Researcher: The target is a DUF3151 domain-containing protein with this sequence: MNSLTPGADLMAGPPPIHLPEDPAAAELVEGADVMEVVRRHPESPIAWATLGLLLADQTEDLDDLVTVYAYARVGYHRSLDQLRRNGWKGHGPVPWEHEPNRGFLQSLGLLALAARQIGETAEWERCAQFLRDSSRTAYDELLGDPDGDPDGDPDGDLDG

The starting design is a 64-residue minibinder: RELTPEERREFRKQRLTLMQIEAAIRGAEASGEPAAGRTAEELREKYDEYLRAYEESYRETVSA

Modelled complex:
């Protein structure tokens, strides 16, 4: 018999995590300036991920990609703090369908892409697998979507 | 005509807002719960209004 999930519960994984609402998300859908949203909510993973996405969409410059990496890294670490406070055990589902979880998932996806583009291959692989384990839907949306997103190419310039 | 760097940055911000609203719509529909403080119906209305404004502004800018 095979179990791909080590730990105490080999037959069922941990319950899915549903983070509380992030007030920054409401500001972002209203079109607020993203840098100002980050200043008001430096704890918000979705604010940092959105700031990183804004920069990533405008550039292929390696210096800017390092800045994107930094923004994604901050959002990622802020989200780990939130996940731990909300019952996360270091692994398990973090559903994309629950909108407040998207700060974590988007930060992790952006970090994966930025790591690949700056040549940090091991971190790319770790983050991509972590994203896939957290939400297959997020993995497909953020890393597996080939449709018409030329600046978001997961295969990036770093494959050369 | 080509966009200036400032215009390009502004339209990029607007496209990101549209992406955030669309993501919230999909999230609210999948979960059955409000997303980003709004119901799916409210988010769809906001998306339509924002998209219309974006397209009009973009068209006017490139035709200037």
């Amino acid at each position: 018999m095979n179990s791909l999930t080590p730990g105490a519960d080999l037959m069922a994984g941990p319950p899915p995590i549903h983070l509380p609402e992030d007030p920054a998300a409401a500001e972002l859908v209203e079109g607020a300036d993203v840098m100002e949203v980050v200043r008001r909510h430096p704890e918000s993973p979705i604010a940092w991920a959105t700031l990183g996405l804004l920069l990533a969409d405008q550039t292929e410059d390696l210096d800017d990609l390092v800045t994107v990496y930094a923004y994604a890294r901050v959002g990622y670490h802020r989200s780990l703090d939130q996940l731990r406070r909300n019952g996360w055990k270091g692994h398990g589902p973090v559903p994309w369908e629950h909108e407040p979880n998207r700060g974590f998932l988007q930060s992790l996806g952006l970090l994966a892409l930025a790591a690949r583009q700056i040549g940090e291959t091991a971190e790319w692989e770790r983050c991509a697998q972590f994203l896939r384990d957290s939400s297959r839907t997020a993995y497909d949306e953020l890393l597996g979507d080939p449709d018409g997103d030329p600046d978001g190419d997961p295969d990036g310039d770093l494959d050369g | 005509r080509e966009l200036t760097p400032e215009e390009r940055r502004e339209f990029r911000k607007q496209r990101l807002t549209l992406m955030q609203i669309e993501a919230a719509i999909r999230g609210a529909e999948a979960s059955g719960e409000p997303a980003a403080g709004r119901t799916a119906e409210e988010l769809r209305e906001k998306y339509d209004e924002y998209l219309r404004a974006y397209e009009e502004s973009y068209r006017e800018t490139v035709s200037a």

What is the site like?

Modeller: The target's helices offer hydrophobic side chains, including Leu28, Val29, Ile46, Leu53 and Leu54, along with polar Thr50. The site also has acidic residues such as Glu21, Glu30, Asp57 and Glu99, and the basic Arg102. All structures and outcomes here are computed predictions, with no experimental measurement behind them.

Researcher: What happens with threonine in place of Ala36, in the binder's loop?

Modeller: Ala36 has no contacts to compare, since the starting design cannot be placed reliably on the target. The mutation is predicted to improve binding, and this variant becomes the working design. Thr36 makes a backbone hydrogen bond to target Glu21 and rests against Ala25 and Ala26. Its somewhat larger side chain may help seat the loop on those small residues.

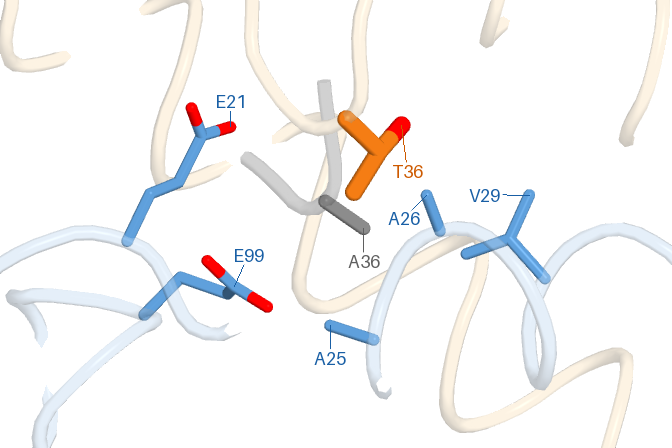
Threonine (orange) in place of binder Ala36 (gray), with target residues including Glu21, Ala25 and Ala26 in blue. Here and below, any dashes link polar atoms that lie close in one sampled model; a bond that most other predictions lack is treated as absent in the text.

Researcher: And asparagine in place of Gln20 with glutamate in place of Arg26, both in the binder's first helix?

Modeller: Gln20 lies against target Leu28 and hydrogen-bonds to Thr50, while Arg26 grazes target Arg102. The pair ranks better, and both are kept. Asn20 retains only the Leu28 contact, and Glu26 forms a salt bridge with Arg102. Turning like charges into opposite ones plausibly helps, though this variant cannot separate the mutations.

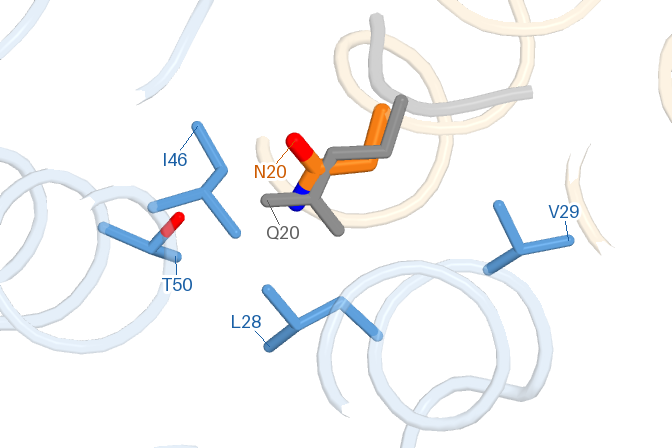
Asparagine in place of binder Gln20, with target Leu28, Val29, Ile46 and Thr50.

Researcher: What about leucine in place of Met19 and phenylalanine in place of Thr36?

Modeller: Met19, in the first helix, brushes target Leu53 and Gln106, and Thr36 sits on target Ala25 and Ala26. The variant ranks far worse and is dropped. It has no dependable docked position. An aromatic ring may be too bulky at 36, but either mutation could be responsible.

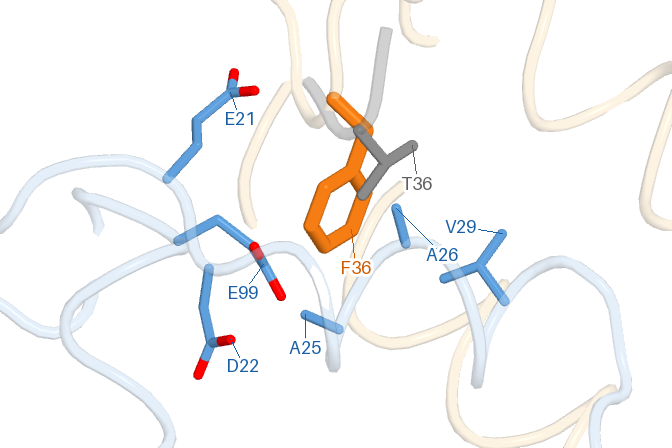
Phenylalanine in place of binder Thr36, with target Glu21, Ala25, Ala26 and Val29.

Researcher: How does glutamate in place of Ile21 fare?

Modeller: Ile21 reaches from the first helix to target Val29. The mutation is predicted to be very damaging, so isoleucine stays. The binder's placement becomes uncertain, probably because a carboxylate gives up water with little return beside a hydrophobic side chain.

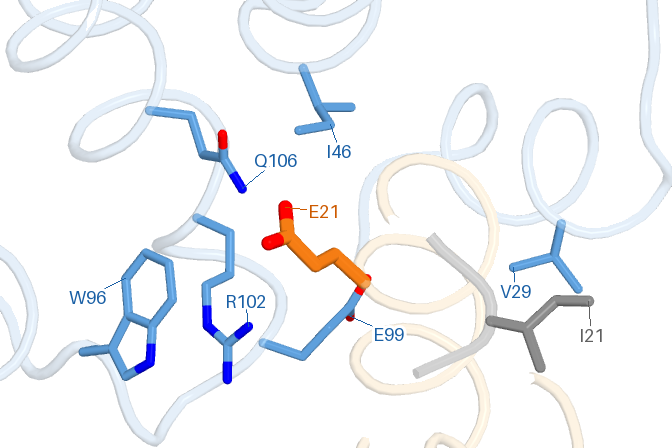
Glutamate in place of binder Ile21, laid onto the working design's pose, with target residues including Val29 and Ile46.

Researcher: Back in the loop, what does valine in place of Ala35 do?

Modeller: Ala35 only skims target Glu21. With valine the modelled interaction gets stronger, and the mutation joins the working design. Val35 leans on target Glu99, perhaps because its extra carbons can reach the nonpolar stem of that glutamate.

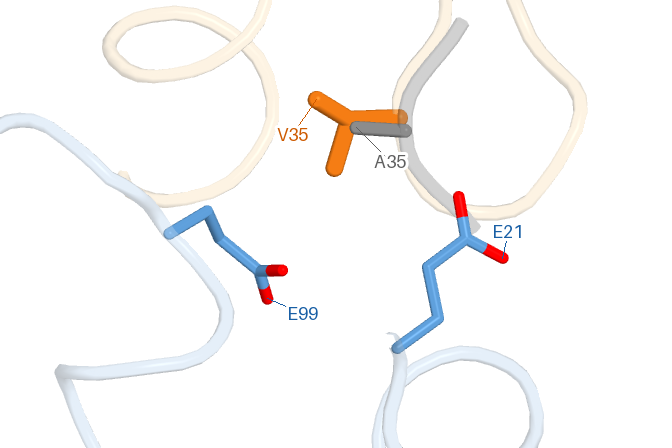
Valine in place of binder Ala35, with target Glu21 and Glu99.

Researcher: And leucine in place of Glu26?

Modeller: Glu26 holds the salt bridge to target Arg102. Leucine is predicted to impair binding greatly and is not kept. It makes only glancing contact with target Glu97. Binder Ala23 now meets Arg102, while binder Lys13 loses its salt bridge to target Asp33. This single mutation suggests that the charge pairing at 26 matters.

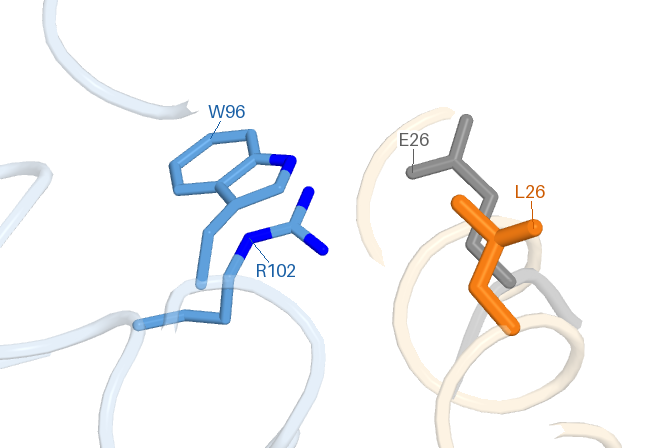
Leucine in place of binder Glu26, with target Trp96 and Arg102.

Researcher: What about asparagine in place of Gly27 together with arginine in place of Lys46?

Modeller: Gly27, in the first helix, lightly touches target Glu97 and Glu99. Lys46, in the second, lies against target Val29 and Glu30 and forms a salt bridge with the latter. The variant ranks far worse, and neither mutation stays. No reliable complex emerges. Arginine preserves the charge, so crowding at 27 is one possibility, but the effects are not isolated.

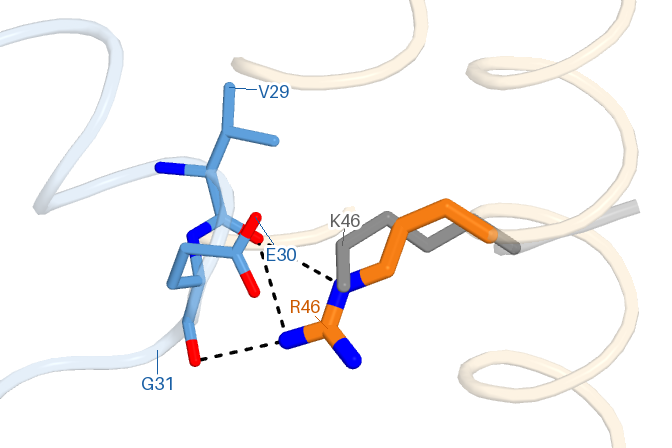
Arginine in place of binder Lys46, with target Val29, Glu30 and Gly31.

Researcher: What does alanine in place of Asn20 do?

Modeller: Asn20 rests on target Leu28. Alanine is predicted to diminish binding sharply, so asparagine remains. Ala20 touches both Leu28 and Val29 of the target, so the contacts don't explain the drop.

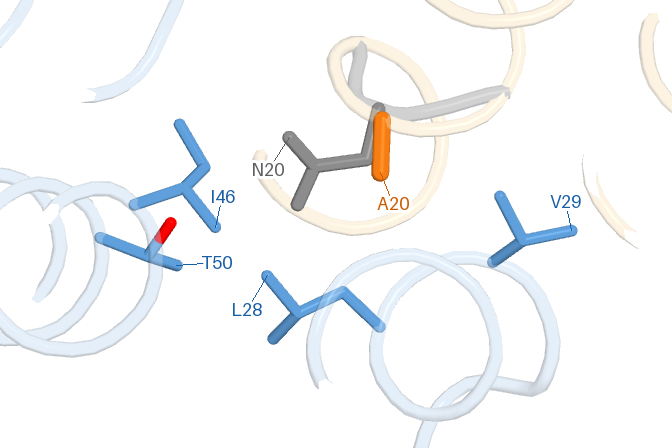
Alanine in place of binder Asn20, with target Leu28, Val29, Ile46 and Thr50.

Researcher: And phenylalanine in place of Thr17?

Modeller: Thr17, in the first helix, sits against Gly31 in a target loop. This variant ranks far worse and is set aside. It cannot be docked with confidence. Contact with glycine means a close approach to the backbone, which may leave no room for a ring.

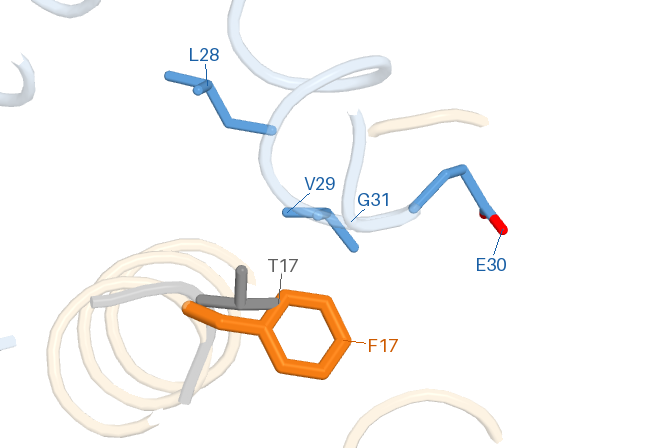
Phenylalanine in place of binder Thr17, with target Leu28, Val29, Glu30 and Gly31.

Researcher: How about tyrosine in place of Thr17?

Modeller: The starting point is the same contact with target Gly31. Tyrosine is predicted to be very damaging too, and threonine stays. Placement is again uncertain. Having a hydroxyl does not rescue the ring, which points to size or shape as the problem.

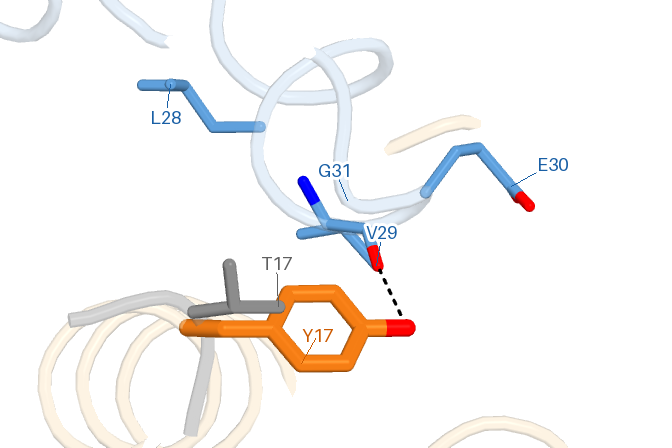
Tyrosine in place of binder Thr17, with target Leu28, Val29, Glu30 and Gly31.

Researcher: What happens with glutamate in place of Asn20?

Modeller: Asn20 still has target Leu28 as its partner. The modelled interaction gets much weaker, and the mutation is dropped. Glu20 touches target Leu28 and Ile46 and hydrogen-bonds to Thr50, so contacts alone don't account for this. Burying a charge may be costly, but neutral alanine also fares badly, suggesting that both size and polarity matter.

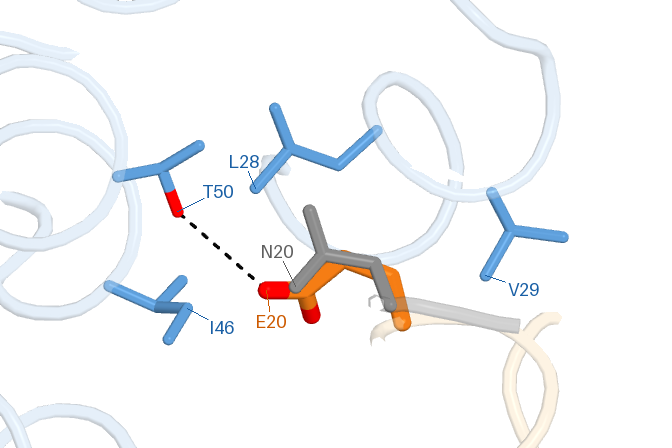
Glutamate in place of binder Asn20, with target Leu28, Ile46 and Thr50.

Researcher: And arginine in place of Ile21?

Modeller: Ile21 makes the hydrophobic contact with target Val29. Arginine ranks far worse and is not carried forward. As with glutamate, the binder has no trustworthy position. Since both charges fare badly, the likely need is a nonpolar side chain.

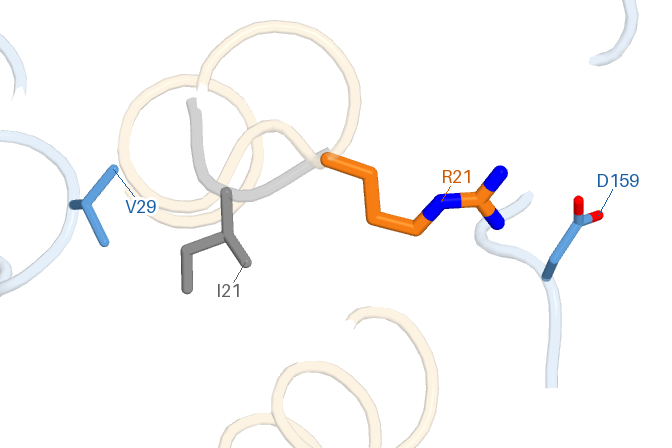
Arginine in place of binder Ile21, laid onto the working design's pose, with target Val29 and Asp159.

Researcher: What about arginine in place of Lys13?

Modeller: Lys13, in the first helix, forms a salt bridge with target Asp33 and touches Leu54. The mutation is predicted to boost binding greatly and enters the working design. Arg13 trades those contacts for a hydrogen bond to the backbone of target Gly31. Elsewhere, binder Thr17 gains contact with target Val29, binder Asn20 hydrogen-bonds to target Thr50, and binder Ala23 meets target Arg102. Arginine's longer reach and broad hydrogen-bonding group may settle the whole helix more snugly.

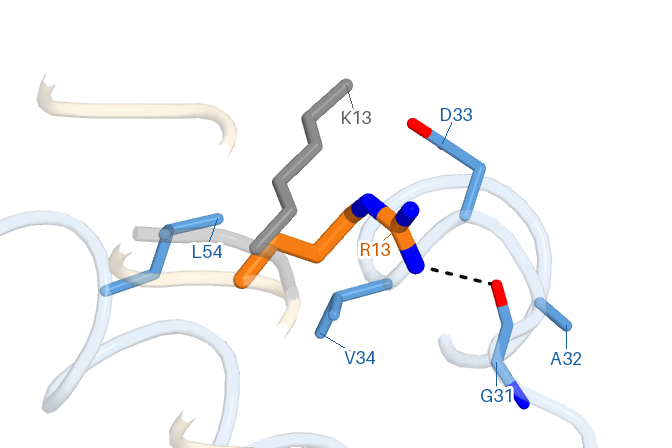
Arginine in place of binder Lys13, with target Gly31, Asp33 and Leu54.

Researcher: How do leucine in place of Arg15 and leucine in place of Asn20 fare together?

Modeller: Arg15, in the first helix, forms a salt bridge with target Asp57, while Asn20 engages target Leu28 and Thr50. The variant ranks worse, so neither is kept. Leu15 has no consistent partner, and Leu20 touches target Leu28 and Ile46 without the hydrogen bond. Binder Met19 and Ala23 also lose their respective contacts with target Leu53 and Arg102. Losing either polar interaction could contribute.

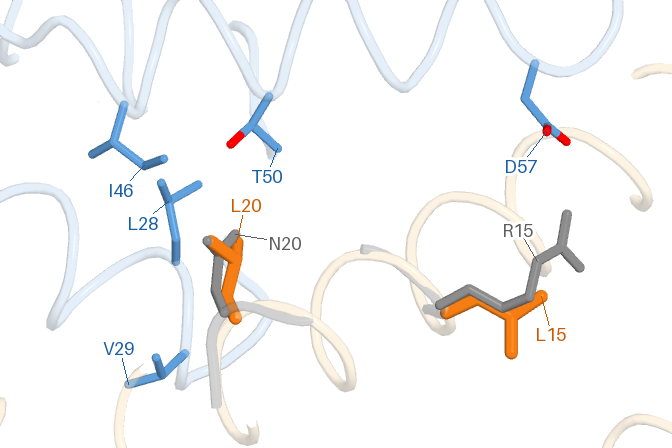
Leucine in place of both binder Arg15 and Asn20, with target Leu28, Ile46, Thr50 and Asp57.

Researcher: And serine in place of Leu16?

Modeller: Leu16, in the first helix, nestles among target Thr50, Leu53 and Leu54. Serine is predicted to impair binding severely, and leucine stays. Ser16 reaches only Leu54, and binder Thr17 loses target Val29. A small polar side chain probably leaves this hydrophobic patch poorly covered.

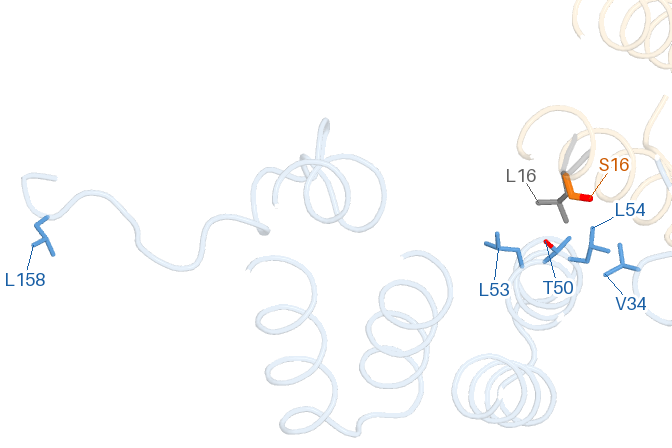
Serine in place of binder Leu16, with target Thr50, Leu53 and Leu54.

Researcher: What does leucine in place of Ile21 do?

Modeller: Ile21 lies against target Val29. Leucine is predicted to be tolerated, ranking about the same, and the working design keeps isoleucine. Leu21 preserves that contact, and binder Tyr50 gains a hydrogen bond to the backbone of target Glu30. Set beside the charged variants, this suggests that hydrophobic character matters more than exact branching.

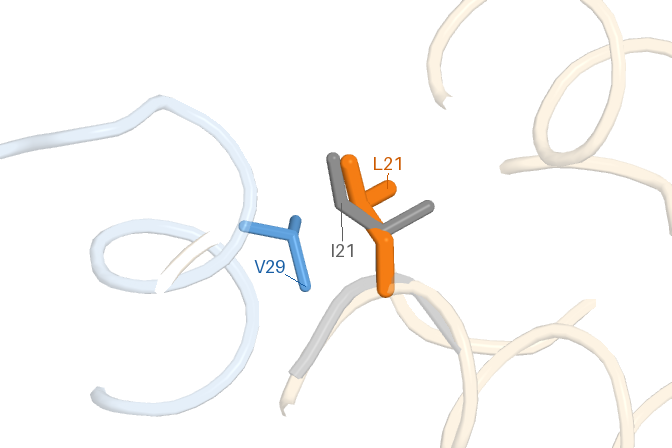
Leucine in place of binder Ile21, with target Val29.

Researcher: Which design is best overall?

Modeller: The one carrying Arg13, Asn20, Glu26, Val35 and Thr36. It ranks far better than the start and has a confidently predicted interface. Its sequence is: RELTPEERREFRRQRLTLMNIEAAIEGAEASGEPVTGRTAEELREKYDEYLRAYEESYRETVSA

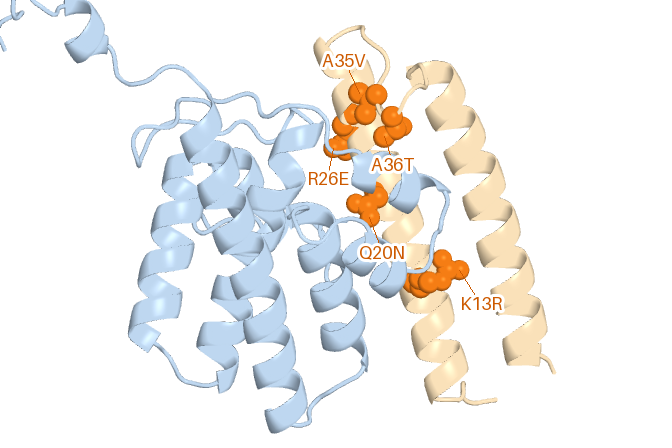
The whole final complex, with the target pale blue, the binder pale orange and the side chains that differ from the start as orange spheres.

Researcher: So what does this target want from a binder?

Modeller: The predictions favor a first helix with aliphatic side chains on the target's hydrophobic patches: leucine at 16 against Thr50, Leu53 and Leu54, and isoleucine or leucine at 21 against Val29. Between them they favor compact residues, with threonine at 17 beside target Gly31 and asparagine at 20 beside target Leu28 and Thr50. At either end, they prefer arginine at 13 for the target's Gly31 backbone and glutamate at 26 for its Arg102. In the loop, they prefer valine at 35 and threonine at 36 over alanine.

The modelled interface also pairs binder Arg15 with target Asp57, and binder Arg38 and Lys46 with target Glu30, though no variant isolates their worth.

The predictions argue against charge at 21, aromatic rings at 17, serine at 16, alanine or glutamate at 20, and leucine at 26. Leucine at 15, 19 or 20, asparagine at 27, phenylalanine at 36 and arginine at 46 warrant milder caution, because each appears only alongside another mutation.